The surface this nanobody covered on its target, a DUF4387 domain-containing protein, was made of a short strand near the N-terminus, helical residues from both ends of the chain, and the loops beside them. Nothing here was measured: the structures were predicted, and the effect of every swap was judged from the computed interface.

Target sequence: MSKLVELASTIRSKNAGVDHITFDILFSDPAAYEQVKASHVLTPERVAGLYHVAPERVVRFVTFDPARAIKFTIRRDQPSGSPGEGDVMGSQQYAPLLDLEVSG

Starting nanobody: EVQLVESGGGLVQPGGSLRLSCAASGFTFSDALMSWVRQAPGKGLEWIGRILNEEFIQYNPSLKSLVTISRDNSKNTLYLQMNSLRAEDTATYYCAKAIDGVVTRNGLSNLEYWGQGTTVTVSS

Computed backbone of the complex, before any changes:
Amino acid sequence: MSKLVELASTIRSKNAGVDHITFDILFSDPAAYEQVKASHVLTPERVAGLYHVAPERVVRFVTFDPARAIKFTIRRDQPSGSPGEGDVMGSQQYAPLLDLEVSG
Amino acid sequence: EVQLVESGGGLVQPGGSLRLSCAASGFTFSDALMSWVRQAPGKGLEWIGRILNEEFIQYNPSLKSLVTISRDNSKNTLYLQMNSLRAEDTATYYCAKAIDGVVTRNGLSNLEYWGQGTTVTVSS
Repeated sequence: MSKLVELASTIRSKNAGVDHITFDILFSDPAAYEQVKASHVLTPERVAGLYHVAPERVVRFVTFDPARAIKFTIRRDQPSGSPGEGDVMGSQQYAPLLDLEVSG
Repeated sequence: EVQLVESGGGLVQPGGSLRLSCAASGFTFSDALMSWVRQAPGKGLEWIGRILNEEFIQYNPSLKSLVTISRDNSKNTLYLQMNSLRAEDTATYYCAKAIDGVVTRNGLSNLEYWGQGTTVTVSS
């Protein structure tokens, strides 16, 4: 078992508009990319569970083979960066992904 | 303006211990992925480790037994505890802040702000 953070070359999260967060998981090693895809550690259902959101809030979930990328967007109930929301989730939105265990 | 100021360097005997500090300002410290990096004279950069929070701390495997990274968010300060120091640990030690929202497997490639460094010399 390896952690996703050890297999991916880059994990990025960024705000997209007022209530969307986009995630990019990039792989420089083709074998690591195929391992993560085959494991199904990242699916809309698994992501919804990680972020404690309803499944329909996981949007634009794609695997893009030419760039060896897995990309998805979640829609939050509260806008990112609102006056009462300067919390850890603002800059640490990728944190739930860091310890995901990947089979193989 | 992001500022990172390392302190606590100096001369230490082999087998000794030292705690380095990094005072941070100009950003929300508690949200940032912070790293320690060192450079021995005439050598390249060597990533020591990084900390996001209590549940996510990573170390260079070759240094894991020698170092402990911690942070005090109430003081905006990052720490590096080093034990059982050896001559090869002589280096300039840097505190660094990652690009917001980015973590890379290579712990050096996402670092955008660096302190000036503090020098540690391990010598008898």

Numbering runs sequentially along each chain, with no antibody scheme. In the starting model, the binder's CDR3 lay along the target strand, with G101, V103 and R105 making backbone hydrogen bonds to target S13, I11 and S9 respectively. From CDR2, L52 rested against target Q92 and F56 against target L98, while D31 in CDR1 met target S91. Each mutant was built on the best design so far, which I'll call the baseline, and compared with it.

After G101L, the predicted affinity for the target was far lower. The CDR3 glycine had paired its backbone with that of target S13, and with leucine there the binder could no longer be placed reliably. Glycine fits tight spaces and adopts backbone angles that other residues find costly, so my inference is that leucine either lacked room or bent the loop out of register.

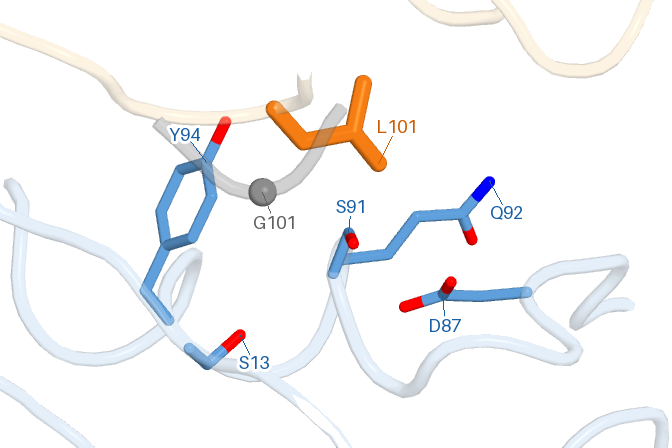
G101L is shown with the old residue in gray, the new one in orange, and target S13, D87, S91, Q92 and Y94 in blue. These views use one predicted model apiece and draw its polar contacts as dashes; some don't hold up in repeat predictions, and the text doesn't count them.

The T104S mutant was about the same as the baseline in predicted binding. Threonine in this CDR3 position had leaned on target T10, whereas serine only grazed S9 and T10. Serine keeps the hydroxyl and drops the methyl group, which suggests that this bit of packing contributed little. With nothing gained, the baseline kept threonine.

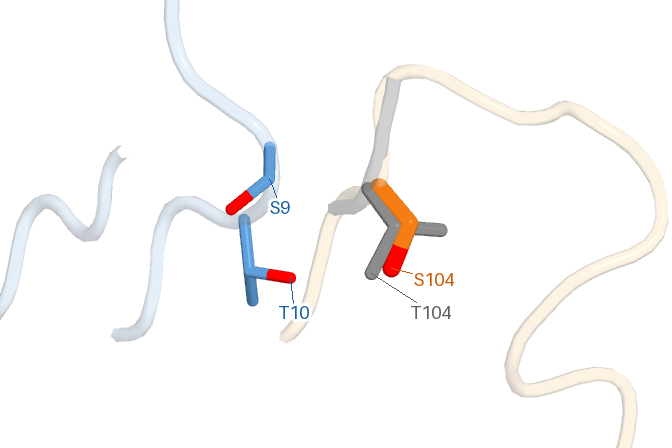
The T104S swap is shown beside target S9 and T10.

I'd call R105W a heavy loser for predicted binding. The CDR3 arginine had lain against target E6, A8 and S9, hydrogen bonded to S28 and the backbone of L7, and paired its own backbone with S9. The tryptophan mutant gave no trustworthy model of the complex. A rigid ring system with a single donor probably could not replace a long, flexible side chain able to donate several hydrogen bonds.

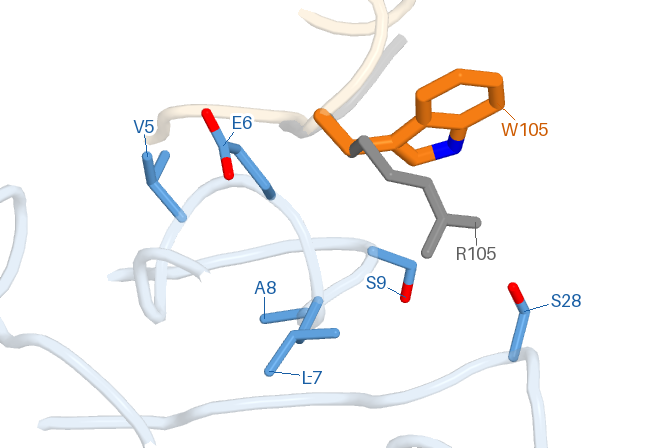
R105W is shown with the target stretch from V5 to S9, along with S28.

My note on V103I read "predicted to be a better binder". Valine, in the middle of the paired CDR3 segment, had sat against target I11, Y94 and L98. Isoleucine kept those contacts and the backbone bond to I11, and also reached target V5. These residues form a hydrophobic patch where the strand meets the helices, and the extra carbon seems to have filled it more completely. This mutant became the baseline.

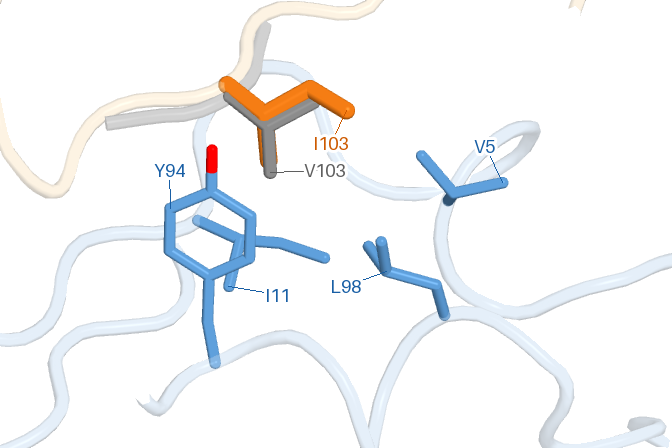
V103I is shown among target V5, I11, Y94 and L98.

After I103T, the computed affinity dropped sharply. Isoleucine had touched target V5, I11, Y94 and L98, but with threonine no dependable binding arrangement emerged. Both residues branch at the beta carbon and suit a strand, so backbone preference is an unlikely cause. More plausibly, the shorter side chain gave up nonpolar contact while bringing a hydroxyl into greasy surroundings.

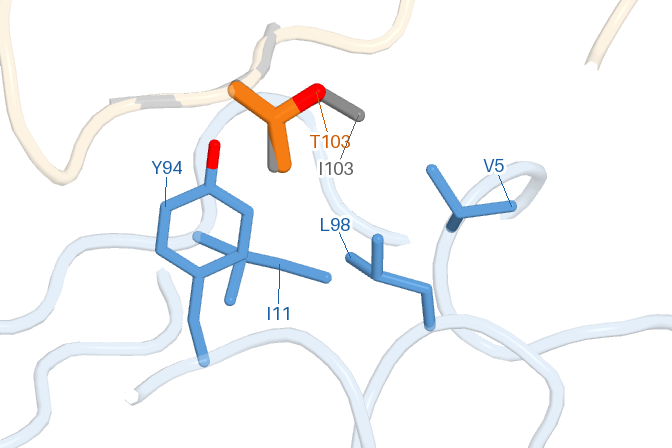
I103T is shown against target V5, I11, Y94 and L98.

The V102I mutant was predicted to bind much as the baseline did. Both side chains at this CDR3 position rested on target R12, so the added carbon found no new partner. Elsewhere, the backbone of binder S30 picked up a hydrogen bond to target Q92, with no evident net benefit. Valine stayed.

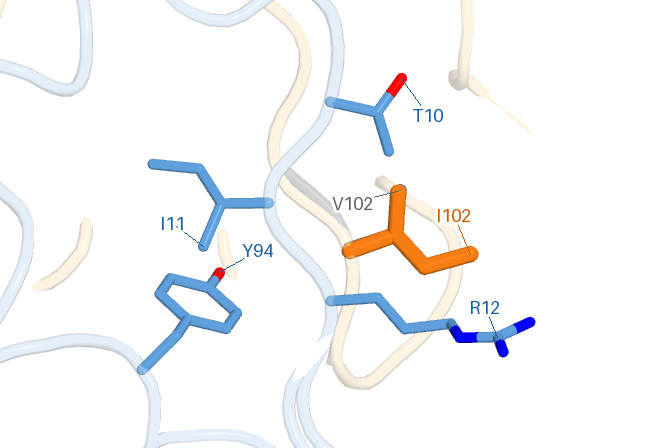
V102I is shown with target T10, I11, R12 and Y94.

I'd call A32S neutral for modelled binding. The CDR1 alanine had only brushed target Q92, and serine made no consistent contact with the target. A small residue at the margin had been exchanged for another whose hydroxyl apparently found nothing to hold across the interface. The swap was not kept.

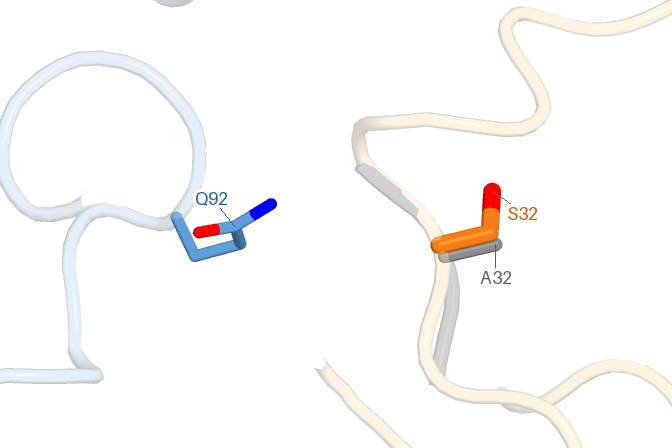
The A32S swap is shown near target Q92.

I103R went down as a probable loss in predicted affinity. Arginine retained the backbone bond to target I11 and still touched V5, Y94 and L98, but no longer packed against I11. Its neighbours shifted too: binder F56 traded target V5 for D99, binder L52 reached target Y94, and the binder's S30 backbone bonded to target Q92. Arginine's hydrocarbon stem could presumably cover part of the patch, which may be why it fared less badly than threonine, but a charged tip is a poor match for such a site.

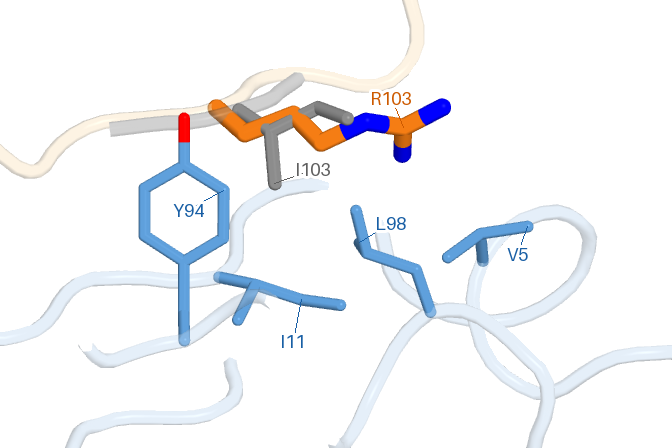
I103R is shown with target V5, I11, Y94 and L98 around it.

After V102Y, the expected affinity was much lower. Tyrosine kept valine's contact with target R12 and added T10, but next door binder I103 lost its contact with target V5. The bulky ring may have nudged CDR3 enough to unseat the isoleucine, although that small change hardly accounts for so large a drop. Extra contact at the swapped position was a poor guide to the interface as a whole.

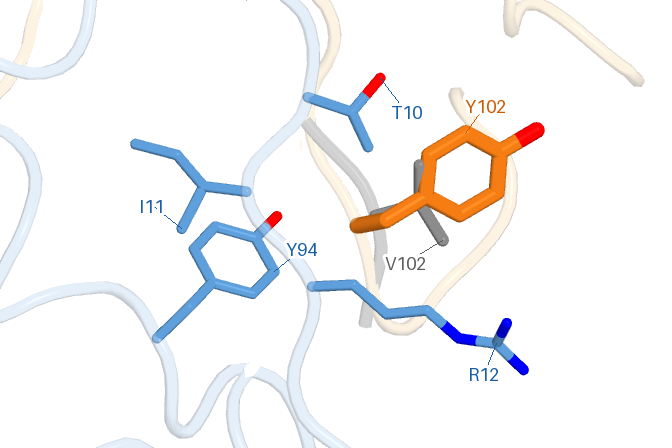
V102Y is shown alongside target T10, I11, R12 and Y94.

The T104P mutant was computed to be a far weaker binder than the baseline. Threonine had rested on target T10, and the proline version could not be positioned on the target with confidence. Since serine had been tolerated, I suspect the backbone. Proline has no amide hydrogen and restricts the chain's angles, and here it fell directly between binder I103 and R105, both of which paired with the target strand.

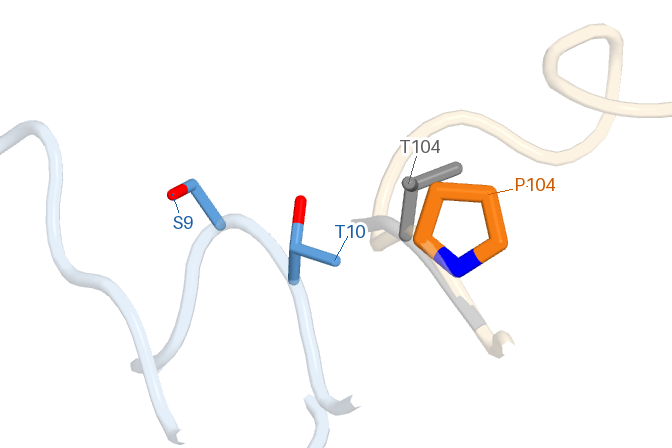
T104P is shown next to target S9 and T10.

I'd call F56W a winner for predicted binding. In the baseline, this CDR2 phenylalanine had covered target V5 and L98. Tryptophan held on to both and added a hydrogen bond to target D99. An indole offers a broad nonpolar face together with an NH donor, which would suit a spot where a hydrophobic patch borders an acidic residue. Binder L52 also gained contact with target Y94, and the baseline now carried F56W+V103I.

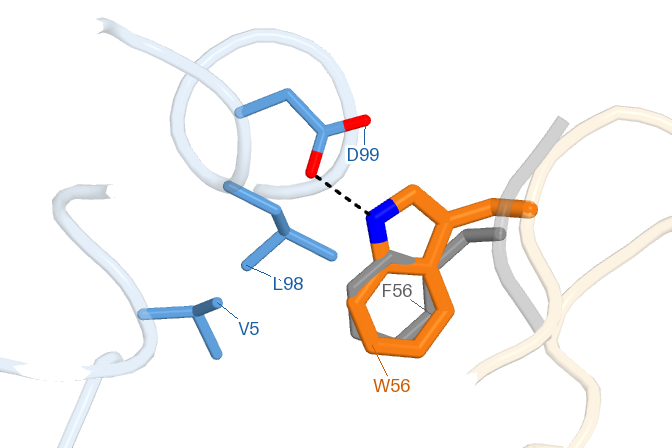
F56W is shown with target V5, L98 and D99.

My note on G101L, tried this time on the updated baseline, read "expected to bind far worse". Glycine's backbone bond to target S13 again gave way to a complex too uncertain to interpret. The gains at binder positions 56 and 103 did not rescue leucine, which fits a local problem of space or backbone shape.

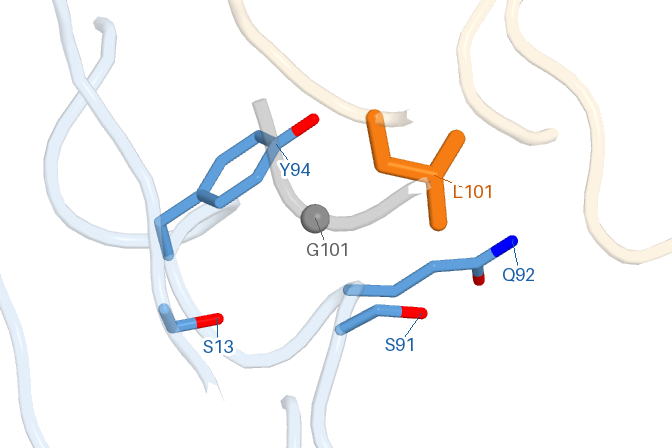
G101L is shown near target S13, S91, Q92 and Y94.

After A32D, the modelled affinity was lower. Alanine had skimmed target Q92, and aspartate made only glancing contact with S91, so the contacts don't explain the loss. Given that serine was harmless, the charge may have been responsible, since it was placed right beside the binder's already acidic D31.

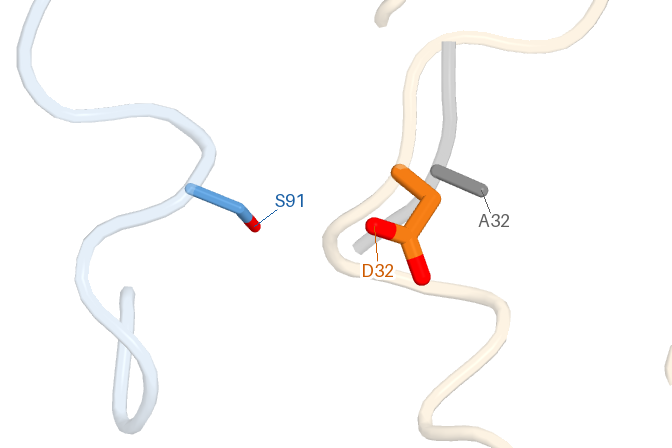
The A32D swap is shown beside target S91.

The L52F mutant was a weaker binder than the baseline in the prediction. The CDR2 leucine had nestled against target Q92, Y94 and A95, with a hydrogen bond from its backbone to Q92. Phenylalanine kept the packing and extended it to target L98, but the hydrogen bond disappeared. The larger ring probably displaced the backbone, at a cost the extra nonpolar contact did not repay.

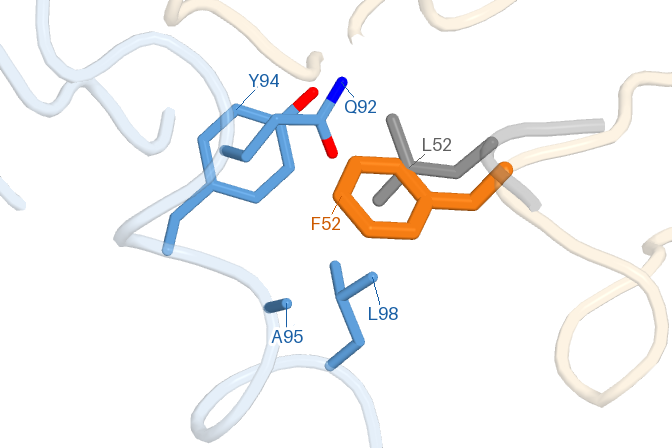
L52F is shown among target Q92, Y94, A95 and L98.

I'd call R50G a big loser for computed binding. This CDR2 arginine had made only marginal contact with target V5, and glycine had no lasting contact at all. Binder I103 also lost its hold on target V5, as it had with V102Y. My reading is that R50 helped support the binding loops, and that a flexible residue with no side chain removed the support.

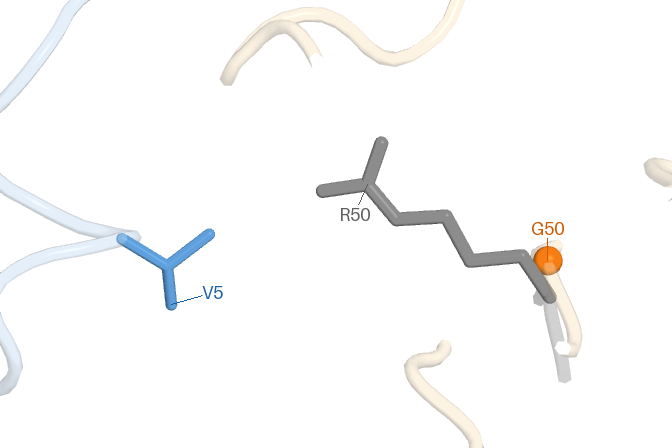
The R50G swap is shown with target V5.

D31K went down as a probable gain in predicted affinity. The CDR1 aspartate had rested on target S91 and made backbone hydrogen bonds to S91 and Q92. Lysine kept the bond to Q92, let go of S91, and reached target D87, lying against it and forming a salt bridge. A long, positive side chain near that carboxylate apparently outweighed both the lost S91 contacts and the loss of binder L52's contact with target Y94. The swap was carried forward.

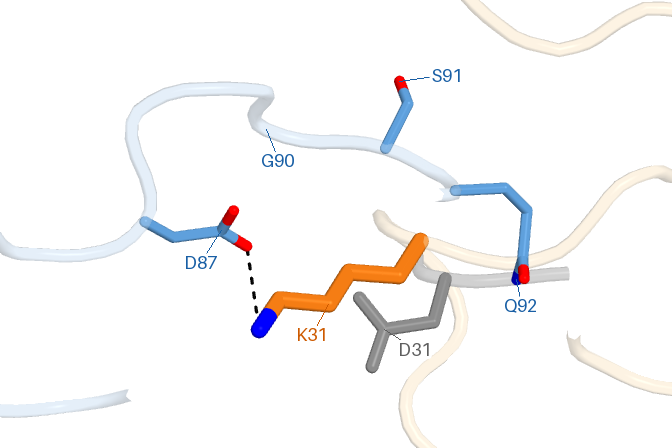
D31K is shown with target D87, G90, S91 and Q92.

The best design overall was D31K+F56W+V103I, which was predicted to bind far better than the starting nanobody and had a confidently modelled interface. It retained the original strand pairing, and binder D100 and the G101 backbone also hydrogen bonded to target Q92.

Final nanobody: EVQLVESGGGLVQPGGSLRLSCAASGFTFSKALMSWVRQAPGKGLEWIGRILNEEWIQYNPSLKSLVTISRDNSKNTLYLQMNSLRAEDTATYYCAKAIDGVITRNGLSNLEYWGQGTTVTVSS

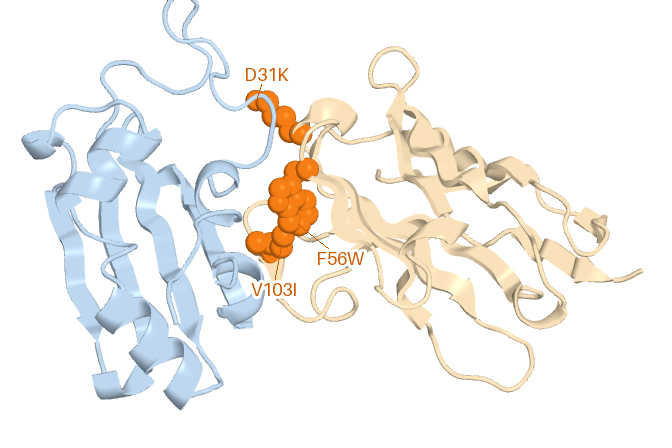
The whole final complex is shown with the target in pale blue, the binder in pale orange, and the side chains that differ from the start as orange spheres.

What the predictions favored against this target was, first, a CDR3 able to pair its backbone with the strand from S9 to S13. On the binder, that meant glycine at 101, a modest aliphatic residue such as valine or isoleucine at 102, threonine or serine at 104, and arginine at 105 to reach target L7 and S28. For the hydrophobic patch of target V5, I11, Y94 and L98, they preferred isoleucine at binder position 103, joined by tryptophan at 56, which could also bond to target D99. Around that core they favored lysine at binder position 31 facing target D87, leucine at 52, a small uncharged residue at 32, and keeping R50 despite its slight direct contact.

The things to avoid in the binder, by the same predictions, were leucine at 101, proline within the paired segment, polar or charged side chains at 103, aromatic bulk at 52, 102 or 105, an acid at 32, and glycine at 50.